User: The target is the Rap1a immunity protein domain-containing protein from Pseudomonas.

Target sequence: MKAWIGATAIIGTLASGSAMALDGNGLLSSCQTTIKYSEGDKNVSAFDVGQCTGMVDGVEGAILVLNDSVTSNMKTCYPVAGTTNIQKARIVVKYLQEHPDQLHLPASMLTVIAYMGAFPCKK

Starting nanobody, numbered sequentially: QVQLVESGGGLVQAGGSLRLSCAASGIYFILGTLAWYRQDPGKQRALVARIYLRGDIDYDDSVKGRFTISRDNAKNTVHLQMNSLKPEDTAVYYCNAFNDLSVQNYWGQGTQVTVSS

Here is the predicted structure of the unmutated complex.
């Protein structure tokens, strides 16, 4: 019962957003690794593959839940047939490589923007 | 805590130029629709220029061809280049950021632009 006190001391690390940011640099590296894995390179970090696939799948899922709640400018229109995580990784890598000046921004925000560019809604 | 800080206003001679800048903290402009508004004494704020999330741009007719709005998402800034200034451009100019996700508007404190004849 007293072992809990040690975990409380870690709370002082805190804060807010600074500890949480996977940025575009990390996402680019992880998704490049994930693409290599899909192309047959078995000597890749499982963590990197999981980080990329988790991000690209998780952001798509969040957009699908929120799509009816956002303005038309934010809407993303995914193909009816769906997309694979490798296709999404390639979309994200292309965006990140085209915008090296943005790589310090949060990975999730860059992923949203990459999808909005790749899957625009007509009208 | 969201803050928008304008800079670049001041007094300028007619025919001159100014560049207004707005820097944000607490929000990311990359996910927003950004605008410049002006306010004349006793009137409501009026749109001068807007740059949408996807890059489309709207200008008030009175400033088309003279003003250019631009955004720098990496630096979290939006700018208004004001060329060929006229005395009627004199106003307080406000930076506006609209978060399309949260449907929230954020405003700067305003910067005075004064154009002398």

Reply: All structures and binding effects here are model predictions, and experiments might show something different.

User: The first round puts tyrosine in place of the nanobody's Arg54, in CDR2. The arginine hydrogen-bonds to the backbone of target Asn73, Lys75 and Met116, and rests against Met116. What happens?

Reply: This is a predicted loss, with no reliable pose, so the starting design remains the current lead. Arginine can donate hydrogen bonds to several backbone carbonyls at once, which tyrosine's single hydroxyl probably cannot match.

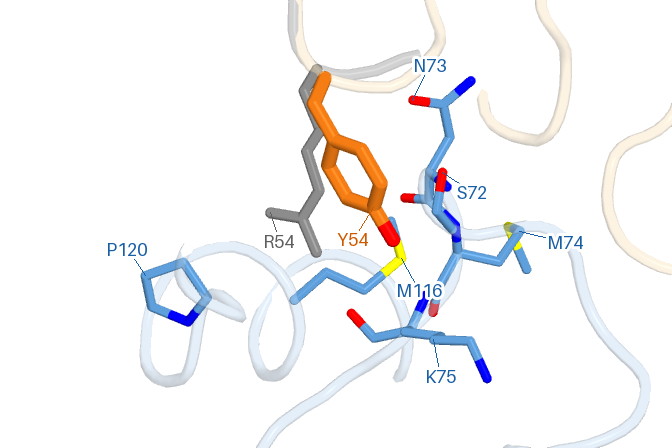
Tyrosine in place of Arg54, overlaid on the lead's pose, with the old side chain gray, the new one orange and target residues, including Asn73, Lys75 and Met116, blue. Here and below, any dashes link polar atoms that lie close in one sampled model; the text counts only contacts that most of the models share.

User: What about leucine in place of Ile30, in CDR1, and glycine in place of Asp100, in CDR3? Ile30 touches target Ile113, while Asp100 hydrogen-bonds to target Thr71 and contacts Met74.

Reply: The pair is expected to hurt, and its placement is uncertain. Glycine removes the carboxylate and may loosen the loop, though the leucine could also contribute.

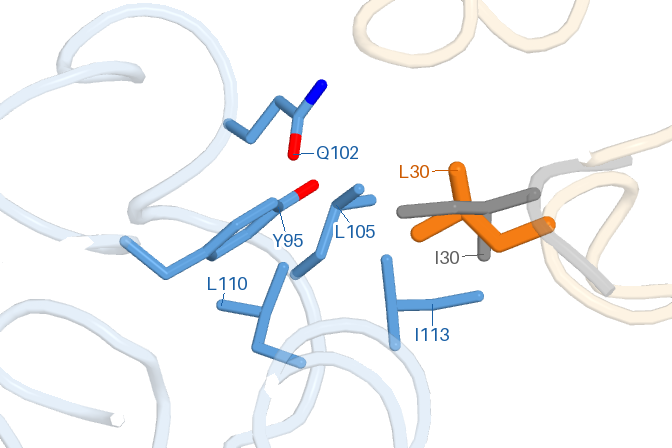
Leucine in place of Ile30, overlaid on the lead's pose near target Leu105, Leu110 and Ile113.

User: Next come leucine in place of Thr33, glutamine in place of Arg54 and asparagine in place of Asp100. CDR1's Thr33 only grazes target Asn73, and the other two make the hydrogen bonds already described.

Reply: The variant is predicted to bind more weakly, without a dependable pose. Glutamine and asparagine are polar, but may not reproduce the reach and bonding of the charged originals. The individual effects can't be separated.

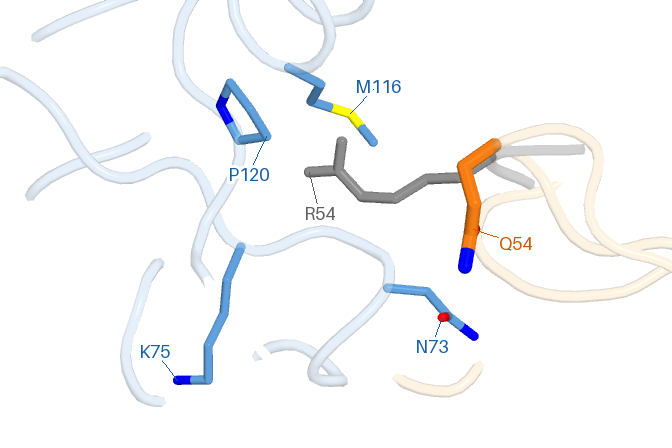
Glutamine in place of Arg54, overlaid on the lead's pose near target Asn73, Lys75 and Met116.

User: How about leucine in place of Tyr28 and isoleucine in place of Leu31, both in CDR1? Tyr28 lies against target Leu105, Pro106 and Met109, and Leu31 against Met109 and Ile113.

Reply: Predicted binding is about unchanged, and the lead stays. The nanobody docks differently, however, with Leu28 on target Tyr37 and Ile31 on target Thr53. The result therefore doesn't show that these side chains suit the original patch.

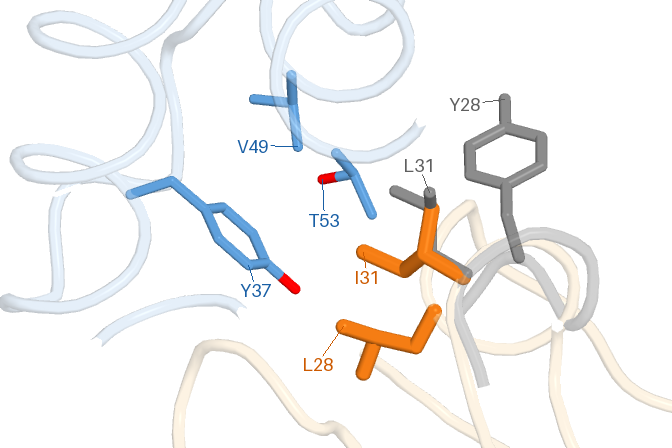
Leucine in place of Tyr28 and isoleucine in place of Leu31 by target Tyr37, Val49 and Thr53, with the old binder overlaid on the new pose.

User: Take arginine in place of Leu31, leucine in place of Tyr52 and valine in place of Phe98. Leu31 has those hydrophobic contacts, CDR2's Tyr52 brushes target Asn73, and CDR3's Phe98 touches target Thr71.

Reply: Together they give a predicted loss and no trustworthy pose. Putting a charge against target Met109 and Ile113 is plausibly costly, although either smaller side chain could matter too.

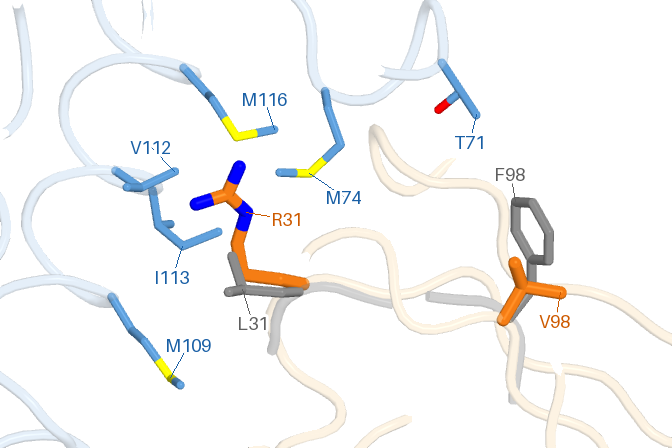
Arginine in place of Leu31 and valine in place of Phe98, overlaid on the lead's pose near target Thr71, Met109 and Ile113.

User: And aspartate in place of Leu53, in CDR2, with tyrosine in place of Leu101, in CDR3? Both leucines touch target Met74, and Leu53 also meets Met116.

Reply: These mutations are expected to hurt, and the binding geometry is unresolved. Each brings a polar group toward a greasy surface, where it may shed water without finding a partner.

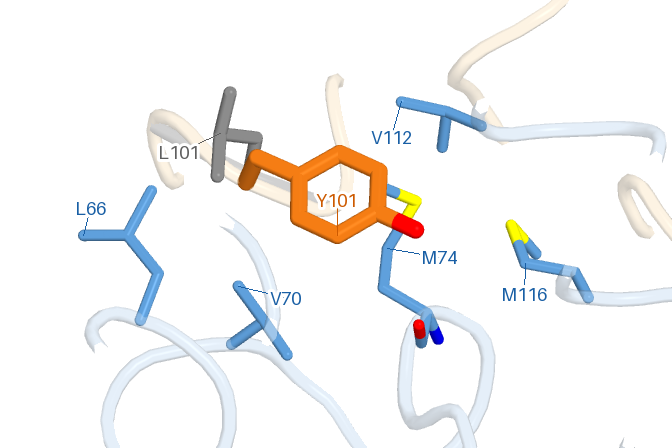
Tyrosine in place of Leu101, overlaid on the lead's pose near target Leu66, Val70 and Met74.

User: Suppose we put lysine in place of Tyr28 and phenylalanine in place of Tyr52. The first tyrosine covers target Leu105, Pro106 and Met109, while the second hardly reaches Asn73.

Reply: That design is predicted to bind more weakly, with no clear placement. Lysine seems a poor substitute for a ring on a nonpolar patch, but the hydroxyl lost at position 52 may also count.

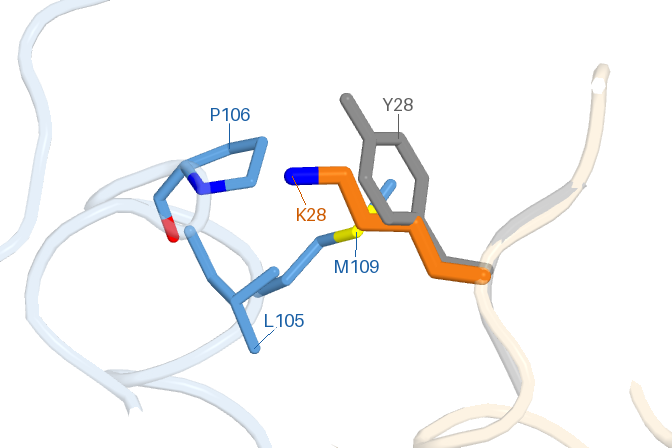
Lysine in place of Tyr28, overlaid on the lead's pose near target Leu105, Pro106 and Met109.

User: What does valine in place of Thr33 do alone, given the threonine's faint contact with target Asn73?

Reply: It brings a predicted loss and leaves the pose in doubt. Valine is about the same size, with a methyl instead of the hydroxyl, and so marginal a contact doesn't explain the result.

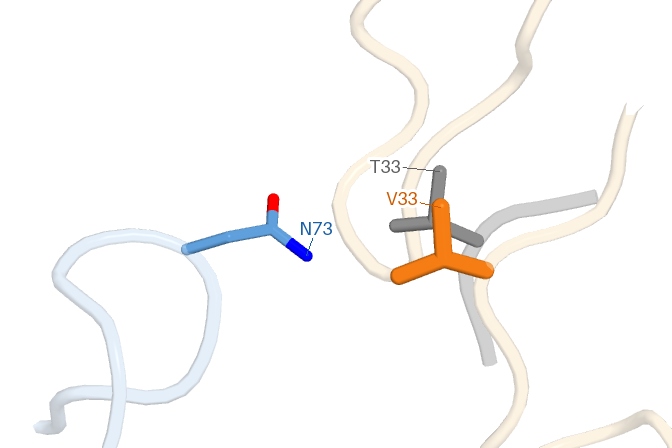
Valine in place of Thr33, beside target Asn73.

User: And phenylalanine in place of Leu31, which sits against target Met109 and Ile113?

Reply: It is expected to hurt, and no convincing pose emerges. The side chain stays hydrophobic, so the likely difficulty is fitting a larger, rigid ring into leucine's space.

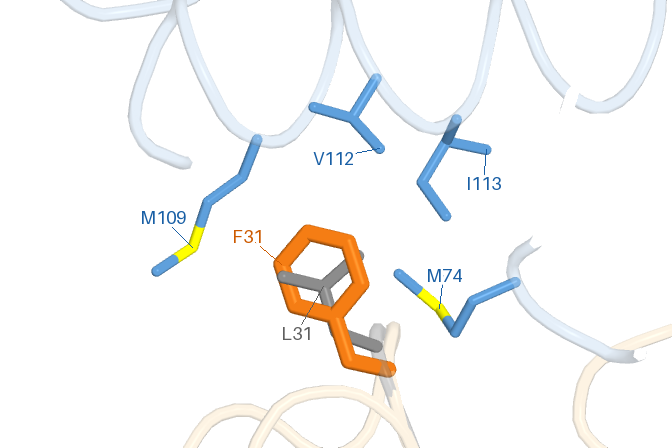
Phenylalanine in place of Leu31, near target Met109, Val112 and Ile113.

User: This round has proline in place of Leu53 and lysine in place of Val103. Leu53 contacts target Met74 and Met116, while CDR3's Val103 has no steady partner.

Reply: The result is a large predicted gain, and this becomes the current lead. Pro53 keeps the contact with target Met74, and Lys103 hydrogen-bonds to the backbone of target Ser69. Elsewhere, the nanobody's Leu31, Tyr52 and Asp100 gain packing on target Val112, Asn73 and Val70, respectively, while its Phe98 leaves target Thr71. Proline may stiffen CDR2 while lysine anchors CDR3, but neither can be credited alone.

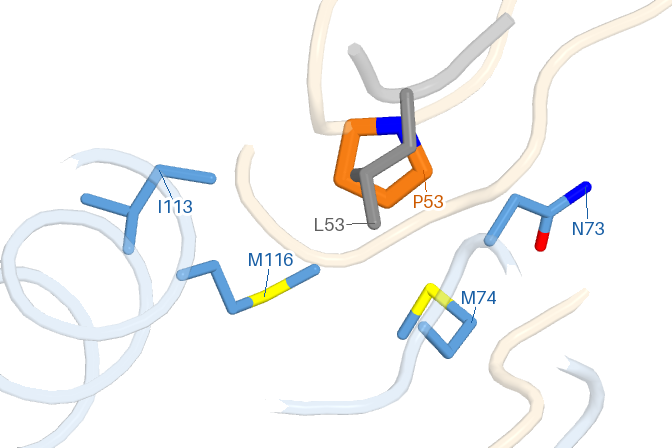
Proline in place of Leu53, near target Asn73, Met74 and Met116.

User: On that lead, what about tryptophan in place of Tyr28, which rests on target Leu105, Pro106 and Met109?

Reply: The variant is predicted to bind more weakly. Tryptophan keeps those contacts and adds target His104, so the contacts don't account for the decline. The bulkier ring may simply fit less comfortably.

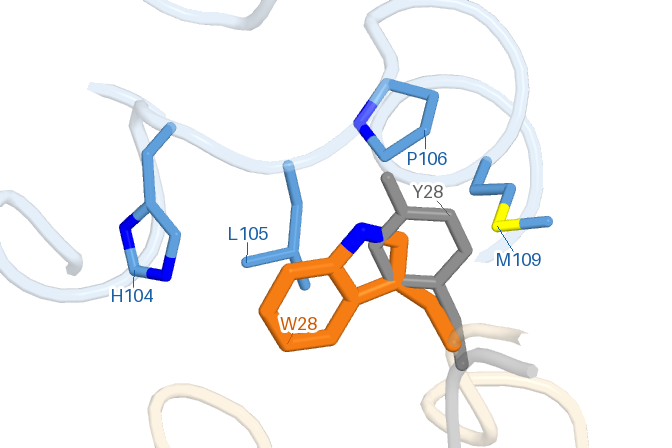
Tryptophan in place of Tyr28, by target His104, Leu105, Pro106 and Met109.

User: Then consider phenylalanine in place of Tyr28, on that same patch, and methionine in place of Tyr52, which now leans on target Asn73.

Reply: That is a large predicted loss, although both new side chains keep their predecessors' partners. The missing hydroxyls or the missing ring at position 52 could matter, but the contacts offer no explanation.

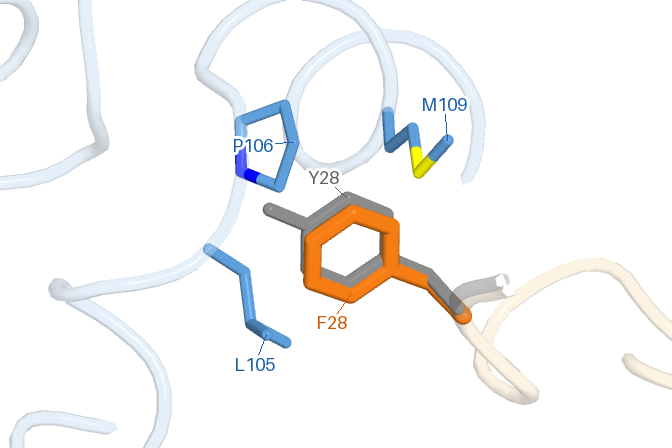
Phenylalanine in place of Tyr28, by target Leu105, Pro106 and Met109.

User: How does phenylalanine in place of Leu101 fare? In the current lead, the leucine touches target Leu66 and Val70.

Reply: It is predicted to bind more tightly and is carried forward. The ring keeps both contacts and also reaches target Met74 and Val112, probably filling this hydrophobic hollow more fully. The earlier tyrosine here carried a hydroxyl and came with Asp53, so it wasn't a clean test of a ring.

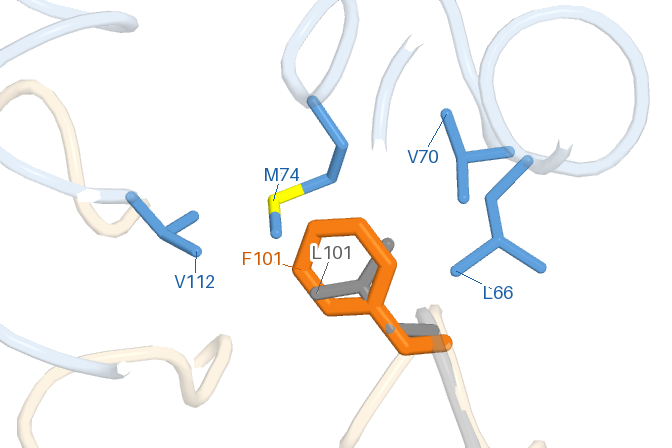
Phenylalanine in place of Leu101, among target Leu66, Val70, Met74 and Val112.

User: What of threonine in place of both Ile57, in CDR2, and Ser102, in CDR3? Neither has a lasting target contact.

Reply: The pair is predicted to be roughly neutral and isn't kept. Neither threonine engages the target steadily, which likely explains why so little changes.

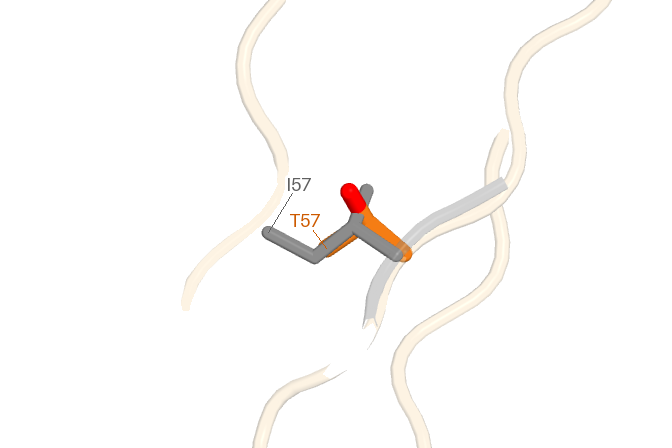
Threonine in place of Ile57, with no target residue close enough to draw.

User: Now take valine in place of Leu31 and isoleucine in place of Phe101. Leu31 meets target Met109, Val112 and Ile113, and Phe101 sits among target Leu66, Val70, Met74 and Val112.

Reply: Shrinking both is expected to hurt. Val31 retains only target Met109, and Ile101 only target Leu66 and Val70. The nanobody's Asp56 gains a hydrogen bond to target Asn73, apparently too little to offset the lost packing.

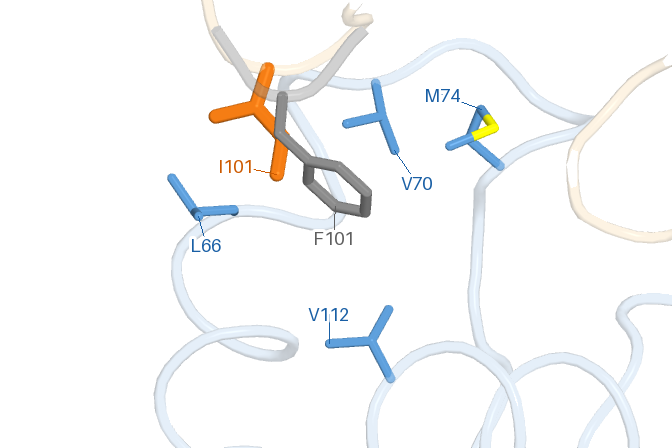
Isoleucine in place of Phe101, near target Leu66, Val70, Met74 and Val112.

User: What about isoleucine in place of Leu31, phenylalanine in place of Tyr52 and proline in place of Lys103? Leu31 has the partners just named, Tyr52 touches target Asn73, and Lys103 bonds to target Ser69's backbone.

Reply: This variant is predicted to bind much more weakly. Ile31 loses target Ile113, Phe52 stays on target Asn73, and Pro103 makes no stable contact. The lost hydrogen bond, thinner packing and a constrained CDR3 backbone may all contribute.

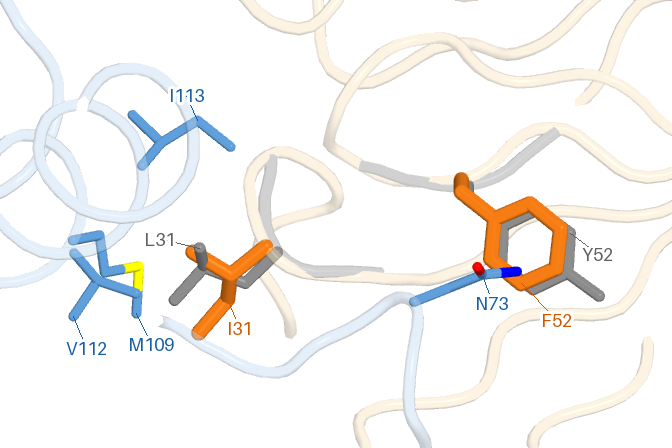
Isoleucine in place of Leu31 and phenylalanine in place of Tyr52, near target Asn73, Met109, Val112 and Ile113.

User: Next are leucine in place of Tyr28, tryptophan in place of Pro53 and isoleucine in place of Asp100. Tyr28 covers the patch around target Pro106, and Pro53 touches target Met74. Asp100 hydrogen-bonds to target Thr71's side chain and backbone, and contacts Val70 and Met74.

Reply: A large predicted loss follows, with no credible pose. Isoleucine can't make aspartate's side-chain hydrogen bonds, tryptophan may crowd proline's spot, and leucine may cover less than tyrosine. Their shares are unknown.

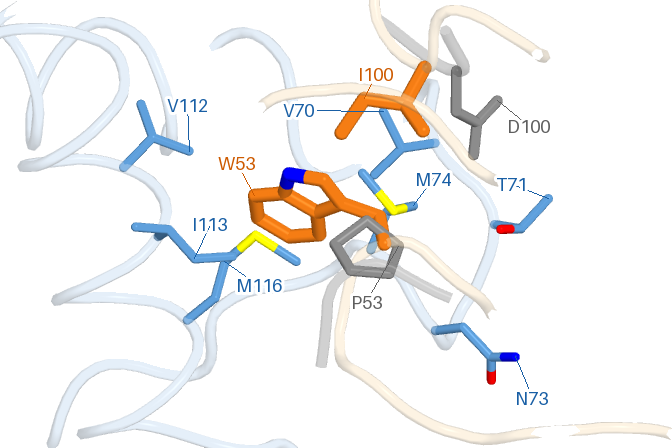
Isoleucine in place of Asp100 and tryptophan in place of Pro53, overlaid on the lead's pose near target Thr71, Met74 and Met116.

User: Suppose we combine valine in place of Thr33 with threonine in place of both Ile57 and Ser102. Thr33 now just skims target Met74, and the other two have no steady contacts.

Reply: The combination is expected to help, and it becomes the current lead. Val33 settles against target Met74, while the threonines still lack steady partners. The nanobody's Pro53 gains target Met116, and its Phe101 loses target Val112. Since the threonines alone are about neutral, valine is the likely contributor. It is a predicted loss in the starting design, where position 33 grazes polar Asn73, so its value seems to depend on having a hydrophobic neighbor.

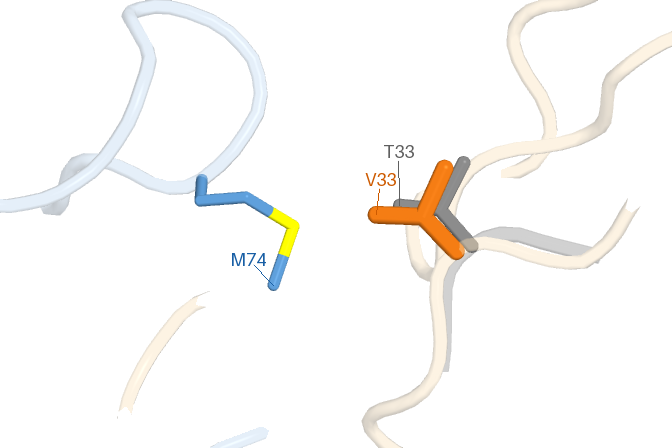
Valine in place of Thr33, beside target Met74.

User: Which design comes out best, and what does this target want from a binder?

Reply: The best is that lead, with Val33, Pro53, Thr57, Phe101, Thr102 and Lys103. It is predicted to bind much more tightly than the start, with a confidently modelled interface.

Its sequence: QVQLVESGGGLVQAGGSLRLSCAASGIYFILGVLAWYRQDPGKQRALVARIYPRGDTDYDDSVKGRFTISRDNAKNTVHLQMNSLKPEDTAVYYCNAFNDFTKQNYWGQGTQVTVSS

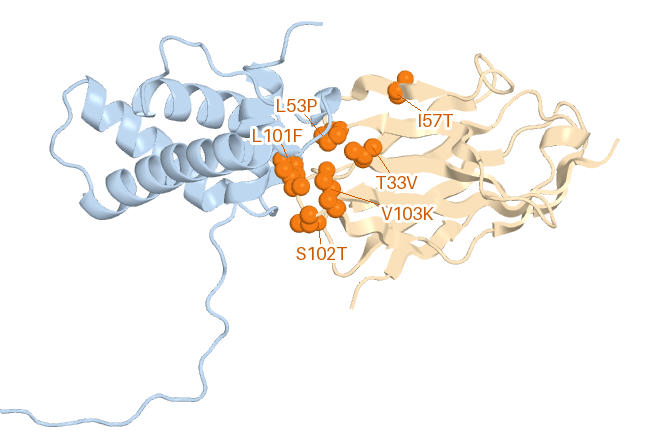
The whole final complex, with the target pale blue, the nanobody pale orange and the side chains that differ from the start as orange spheres.

The predictions favor well-fitted hydrophobic side chains over two neighboring target surfaces. On target Leu105, Pro106, Met109, Val112 and Ile113, they favor the nanobody's original Tyr28, Ile30 and Leu31. Around target Leu66, Val70, Met74 and Met116, they favor a phenylalanine ring at binder position 101, with compact Pro53 and, in this setting, Val33.

They also favor polar anchors: Arg54 to the backbone of target Asn73, Lys75 and Met116, Asp100 to target Thr71, and Lys103 to target Ser69's backbone, with Tyr52 kept against target Asn73. Support for the last three comes only from combined mutations.

The predictions argue against removing those anchors or enlarging the side chains at binder positions 28 and 31. Less directly, they disfavor charges on the nonpolar patches and trimming positions 31 and 101.